How do you recognise a protein surface where acidic side chains sit among leucines and stretches of β-strand backbone? Carboxylates are costly to strip of water, hydrocarbon prefers burial, and covered backbone groups need hydrogen-bond partners. That was the problem facing a 118-residue nanobody against a heat-shock protein from Thermaceae.

Target: MLEPLDRLETLRKLRELQRRLAELTYQLTGEEVAAWAPPVDVLEEEEAYVLLVDVPGVRPEDLELLEEGSVLTLAGVRHPLPGTYLQEERPYGVFRRTLHLPGPVEEGSAKATLRNGVLEIRLKKAPAKALPL

Starting nanobody: EVQLQESGGGLVQAGGSLRLSCAASGSIPAGSYTGWYRQAPGKQREVVAVIYSFGVTDYVDSVKGRFTISRDNAKNTVYLQMNSLKPEDTAVYYCNVRSFFEGVPDEWGKGTLVTVSS

Backbone model:
Amino acid sequence: MLEPLDRLETLRKLRELQRRLAELTYQLTGEEVAAWAPPVDVLEEEEAYVLLVDVPGVRPEDLELLEEGSVLTLAGVRHPLPGTYLQEERPYGVFRRTLHLPGPVEEGSAKATLRNGVLEIRLKKAPAKALPL
Amino acid sequence: EVQLQESGGGLVQAGGSLRLSCAASGSIPAGSYTGWYRQAPGKQREVVAVIYSFGVTDYVDSVKGRFTISRDNAKNTVYLQMNSLKPEDTAVYYCNVRSFFEGVPDEWGKGTLVTVSS
Repeated sequence: MLEPLDRLETLRKLRELQRRLAELTYQLTGEEVAAWAPPVDVLEEEEAYVLLVDVPGVRPEDLELLEEGSVLTLAGVRHPLPGTYLQEERPYGVFRRTLHLPGPVEEGSAKATLRNGVLEIRLKKAPAKALPL
Repeated sequence: EVQLQESGGGLVQAGGSLRLSCAASGSIPAGSYTGWYRQAPGKQREVVAVIYSFGVTDYVDSVKGRFTISRDNAKNTVYLQMNSLKPEDTAVYYCNVRSFFEGVPDEWGKGTLVTVSS
């Protein structure tokens, strides 16, 4: 019985359609459309927020991090290895995660380390907005 | 590692336009994003605009709608198109490349002077 191979072809077709849709959307709008989203944990420390992001197989040069106040956006791309696939379950292509932190972070304070396919991002907390002079 | 060269500054009348260029050479670090900053006489350096590797941009409120940051990947050059210039835009403009990866130092250009006369 070839049920696993039939499922693999169906999953492959779905992923190819998702990737083609992302490409077409970019051509029409100039905006990248995410094909998948990595899992993320958010931890709170006394003076920092720490994010743990599962991005196995993502290269450092294919990562992007945007911070705006208390909003953090992680984006990037995972490239498939070229080859003939007998089973294809891992998502690939453009990914994006937008996260809302409990409070604001110090601008430009994000520092990341990529180890064993886990991206650890540390952000220093900013003080509460001060009153004007 | 990466070296930055600004150009395109000069003297312009209020209401005029200038286009600044930031050409990058050398190895661009992973996780890098490029920004334009400015420093007016007697003031601290402030961010003006940032462009991320996927083309997402952000601006300080005082320049929104007037300035546009863009990138030409073939030339490794980031531009700042400055329209509707005002005397308060007078400053030395710097580009930089920063990385969100730990251990990668910021790189700054030497700056280009923009003077907006009334």

All structures and changes in binding were predicted computationally, and none was measured at the bench. Numbering runs sequentially along each chain and does not follow an antibody scheme. Every substitution was made in the nanobody, and "the parent" means the best design at that point.

## Variant 1: Y52→L + R98→N

When the binder took on Y52→L in CDR2 and R98→N in CDR3, its predicted engagement was impaired. The pair removed an aromatic ring and a positive charge, but neither the start nor the variant could be placed reliably, so contacts offered no explanation.

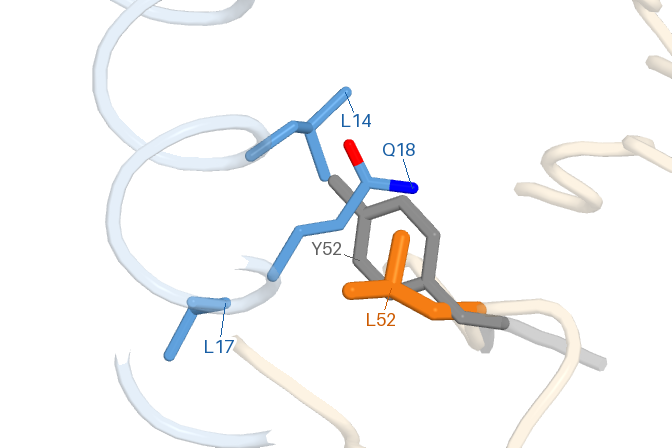
Y52→L near target L14, L17 and Q18, with the old binder laid onto the new pose (old side chain gray, new orange, target blue). In every panel, a dashed line is a polar contact in that particular model; some don't hold up in repeat predictions, and the text doesn't count them.

## Variant 2: Y52→W + S99→Y

The binder was modified through Y52→W + S99→Y, and its computed affinity fell. Both substitutions added aromatic bulk, in CDR2 and CDR3 respectively. The binding mode remained uncertain, and neither could be blamed individually.

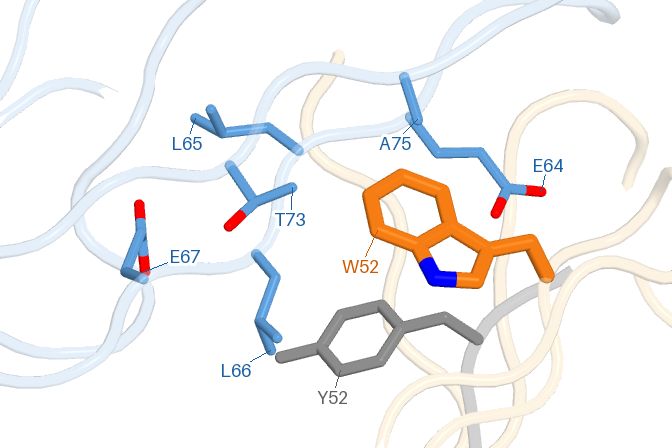
Y52→W with target E64 to E67, T73 and A75.

## Variant 3: E102→P

Per the model, E102→P in CDR3 probably impaired recognition. Proline removes a backbone NH and restricts loop shape, which may have outweighed any benefit of shedding an acid. There was no dependable structure to check this against.

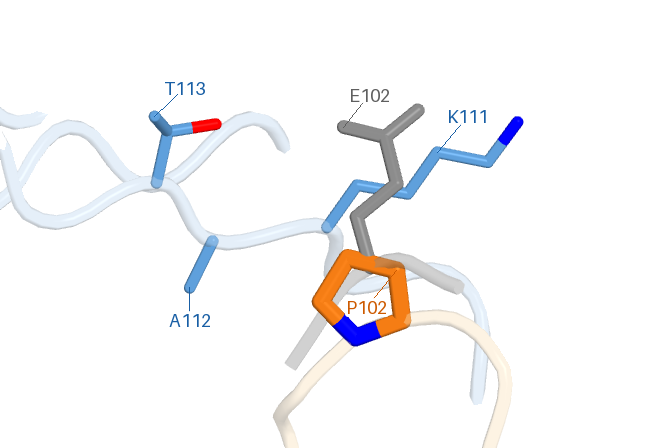
E102→P beside target K111, A112 and T113.

## Variant 4: D58→K

Under D58→K in CDR2, the predicted interaction was strongly favoured, and this variant became the parent. The nanobody now adopted a defined pose, in which K58 formed a salt bridge with target E107 and a hydrogen bond to the backbone of target E67. Reversing the charge plausibly turned repulsion from this acidic patch into attraction.

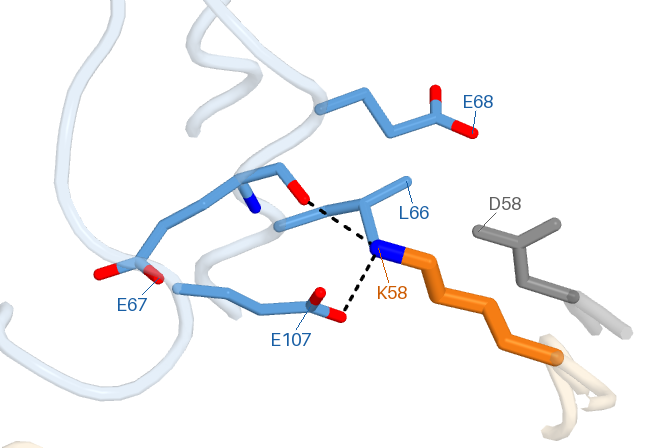
D58→K with target L66, E67, E68 and E107.

## Variant 5: R98→Y

With R98→Y in CDR3, binding was expected to stay about level with the parent, which was kept. R98 had only grazed target G108, and tyrosine found no lasting partner. Elsewhere, binder Y33 gained a hydrogen bond to the target's L65 backbone, while binder S53 and F54 settled against target E64 and T73, all without net benefit.

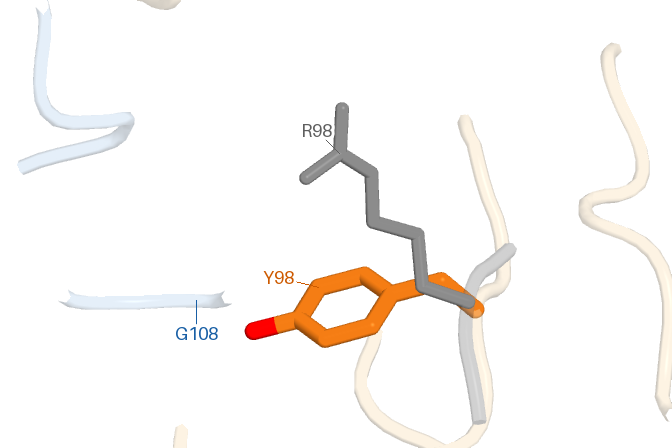
R98→Y near target G108.

## Variant 6: F100→N

With F100→N adopted in CDR3, the target was predicted to be held far more weakly. F100 had rested against target L63, E64 and L65 while its backbone hydrogen-bonded to that of target A112. With asparagine, no reliable pose remained. A small polar amide could in principle keep the backbone bond, so the likely loss was the ring's hydrophobic packing.

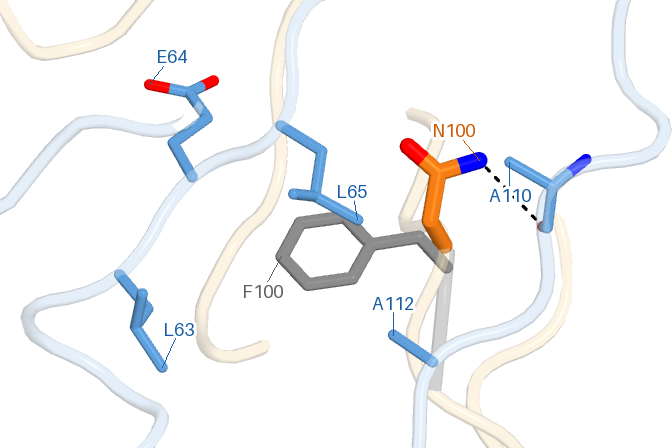
F100→N among target L63, E64, L65, A110 and A112.

## Variant 7: Y33→R + S53→R

When the binder took on Y33→R in CDR1 and S53→R in CDR2, modelled engagement was enhanced, and both were carried forward. R33 merely brushed target G108, as the tyrosine had. Position 53 still hydrogen-bonded to target E64, now through its backbone.

In CDR3, F100 gained packing with target A112 and F101 with target L119, although S99 lost its backbone bond to target K111. Extra positive charge near an acidic surface or better seating of CDR3 could explain the gain, but neither arginine was tested alone.

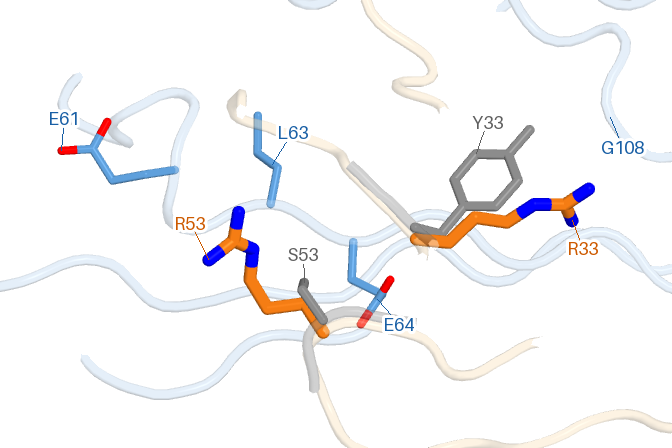
Y33→R + S53→R with target E61, L63, E64 and G108.

## Variant 8: F100→M + F101→I

CDR3 was altered through F100→M + F101→I, and predicted affinity fell sharply. In the parent, F100 lay against target L63 to L65 and A112, and F101 against target P60, A112 and L119. The variant had no trustworthy pose. Since both replacements were hydrophobic, greasiness alone seemed insufficient, and the size or flat shape of at least one ring probably mattered.

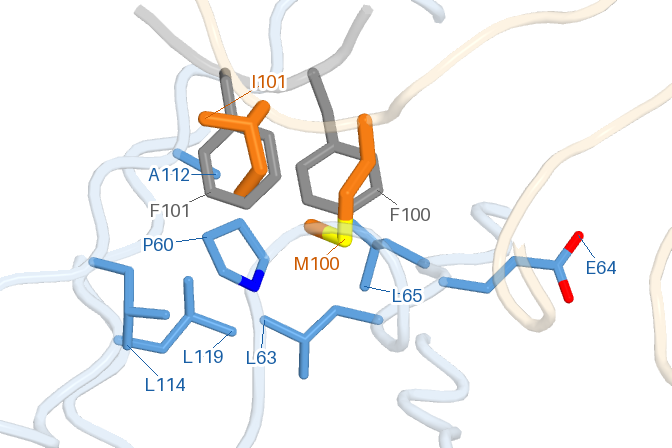
F100→M + F101→I with target P60, L63 to L65, A112, L114 and L119.

## Variant 9: A30→Y + F101→E

Per the model, A30→Y + F101→E severely impaired recognition. A30 in CDR1 had sat against target P60 and E61, and F101 against target P60, A112 and L119. Afterwards, the complex could not be modelled with confidence. A carboxylate would be poorly suited to that nonpolar patch, though crowding by the new tyrosine may also have contributed.

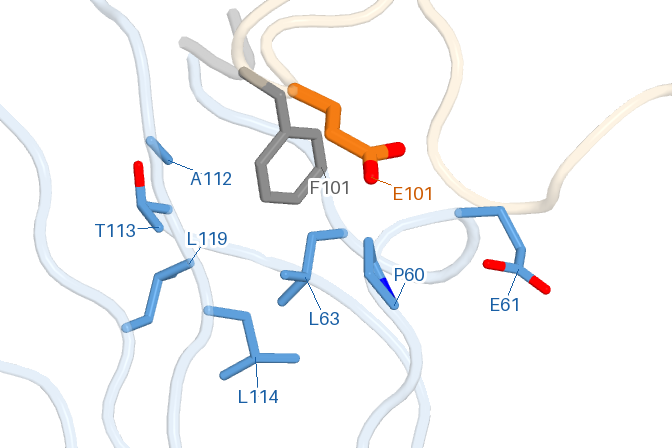
F101→E with target P60, E61, L63, A112 to L114 and L119.

## Variant 10: F54→L + F100→Y

Under F54→L + F100→Y, the computed interaction was disfavoured. F54 in CDR2 had touched target E64, A75 and G76 and made a backbone hydrogen bond to E64, whereas leucine kept only the E64 packing.

Y100 retained the backbone bond to target A112 and added hydrogen bonds to the target backbone at L63 to L65. However, it stopped packing against target L63 and A112, and binder F101 lost target L119. The new polar bonds apparently did not repay the lost packing, though either substitution could have been responsible.

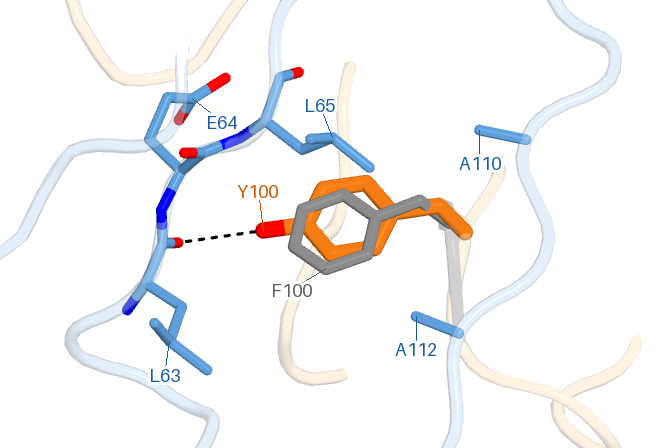
F100→Y among target L63, E64, L65, A110 and A112.

## Variant 11: Y52→L + F101→W

Once Y52→L + F101→W was introduced, binding was expected to decrease. L52 kept the tyrosine's contacts with target E64 and L66, and W101 extended its reach to target L63, T113 and L114. Binder R33 gained a salt bridge to target E67, and S99 a backbone bond to target K111.

Against that, binder A30 lost target P60, and R53 and F54 lost their backbone bonds to target E64. The larger ring may have displaced neighbouring loops, or the leucine may have supported CDR2 less well.

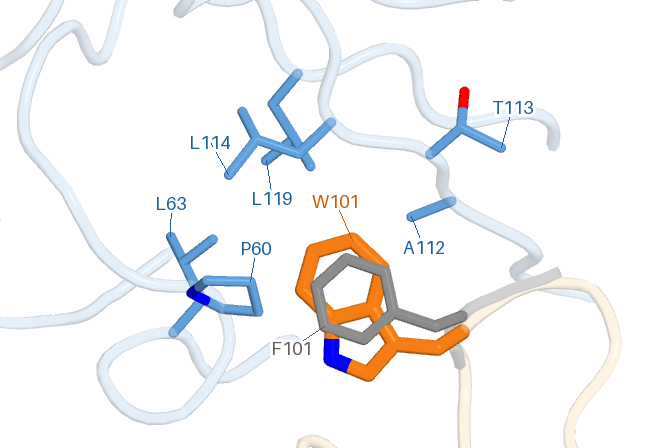
F101→W with target P60, L63, A112 to L114 and L119.

## Variant 12: Y52→R

With Y52→R adopted, the target was predicted to be held more weakly. Arginine preserved the packing with target E64 and L66, and added salt bridges to target E64 and E67 and a hydrogen bond to the target's L65 backbone. Binder S99 also regained its bond to target K111.

Those contacts did not explain the decline. The cost may have come elsewhere, as binder F54 lost its backbone bond to target E64 and F101 lost touch with target L119.

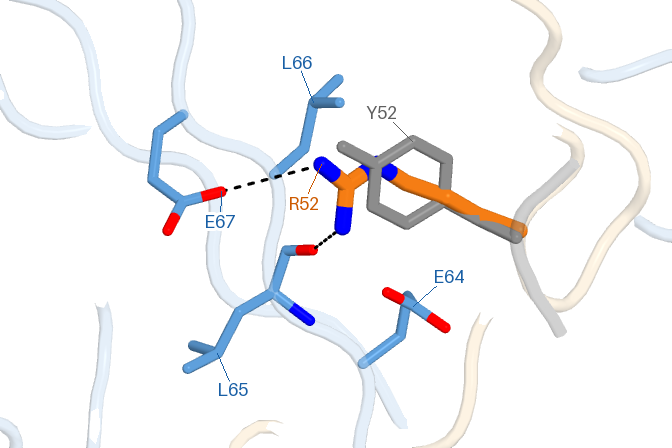
Y52→R alongside target E64, L65, L66 and E67.

## Variant 13: V56→D + K58→R

When CDR2 took on V56→D + K58→R, predicted engagement was enhanced, making this the new parent. K58 had bonded to the backbone of target E67, whereas R58 formed a salt bridge with target E68. Framework Y37 gained a hydrogen bond to target E107, and binder R98 gained a salt bridge to that same acid and packing with target G108. Binder F54 lost target G76, and F101 lost target L119.

D56 kept valine's contact with target L66 but put a negative charge near target E64. That made arginine the more intuitive source of the gain, although the two were never separated.

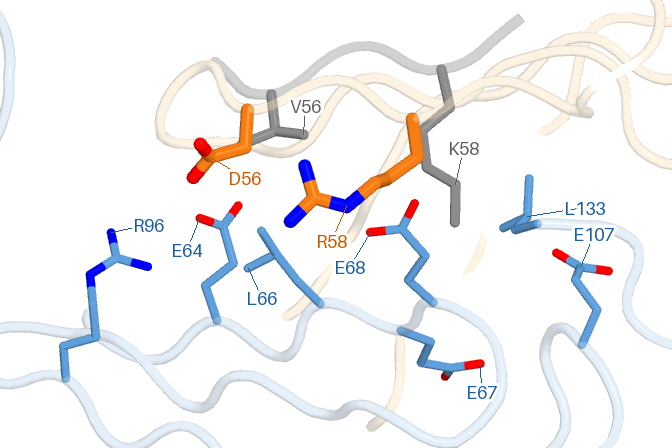
V56→D + K58→R with target E64, L66, E67, E68, R96, E107 and L133.

## Variant 14: Y52→L + R98→H

The binder was modified through Y52→L + R98→H, and its computed affinity fell. L52 still touched target E64 and L66 but lacked tyrosine's hydrogen bond to the target's E67 backbone. H98 only skimmed target G108 and gave up the salt bridge to target E107.

Binder R33 and Y37 also lost their bonds to that glutamate, and V47 lost target L133. New contacts from R33 to target E67 and F54 to target G76 apparently could not compensate.

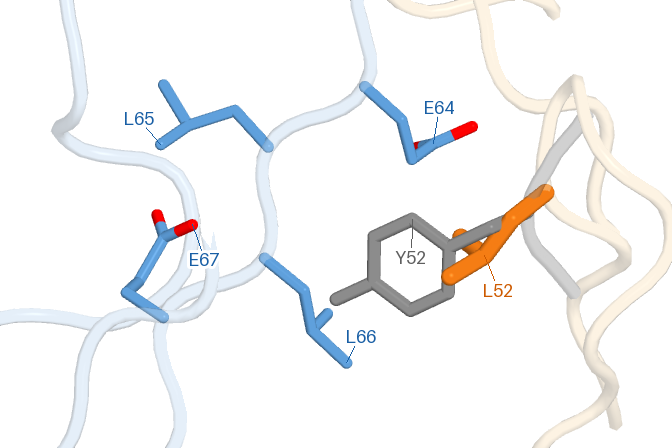
Y52→L alongside target E64, L65, L66 and E67.

## Variant 15: Y52→L + F54→L

Per the model, Y52→L + F54→L probably impaired recognition. L52 held on to target E64 but lost target L66 and the bond to the target's E67 backbone. L54 kept its interactions with target E64 while exchanging target D62 for G76. Binder R58 replaced D56 against target L66. The two aromatics may have covered this strand better than the smaller leucines.

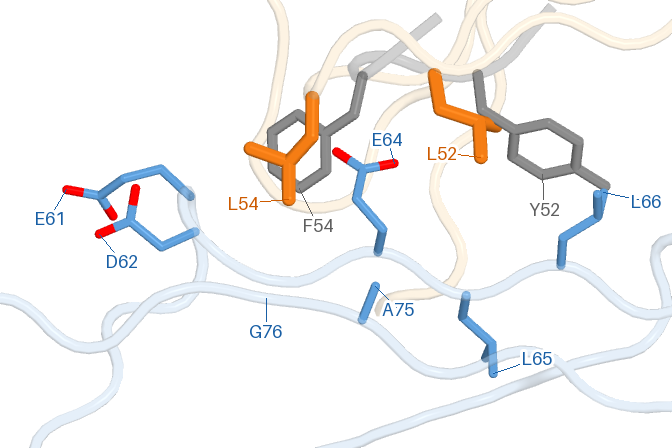
Y52→L + F54→L with target E61, D62, E64 to L66, A75 and G76.

## The resulting design

The best design was variant 13, carrying Y33→R + S53→R + V56→D + D58→R relative to the start. It was predicted to bind far better than the starting nanobody, with moderate confidence in the modelled interface.

Final sequence: EVQLQESGGGLVQAGGSLRLSCAASGSIPAGSRTGWYRQAPGKQREVVAVIYRFGDTRYVDSVKGRFTISRDNAKNTVYLQMNSLKPEDTAVYYCNVRSFFEGVPDEWGKGTLVTVSS

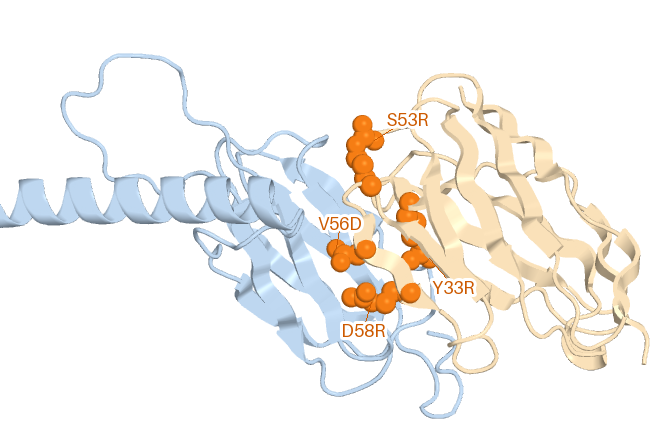
The whole final complex, with the target pale blue, the binder pale orange and side chains that differ from the start as orange spheres.

## What the predictions favoured

The predictions favoured phenylalanines at binder positions 100 and 101, covering target P60, L63 to L65 and A112, with backbone bonds from binder F100 and E102 to target A112. The evidence was clearest for F100, since F101 was only changed alongside other residues. In CDR2 they favoured Y52 and, less certainly, F54. Every variant replacing Y52 fared worse, though only arginine was tested alone.

Around those aromatics, the model preferred well-placed positive charge, most clearly lysine or arginine at binder position 58. In the final design, R58 paired with target E68, while binder R33, Y37 and R98 converged on target E107.

The changes to avoid were an acid at position 58, non-aromatic replacements for the CDR3 phenylalanines, and proline at 102. Extra contacts alone were a poor guide, since variants that added them while losing CDR2 backbone bonds to target E64 were predicted to bind less well.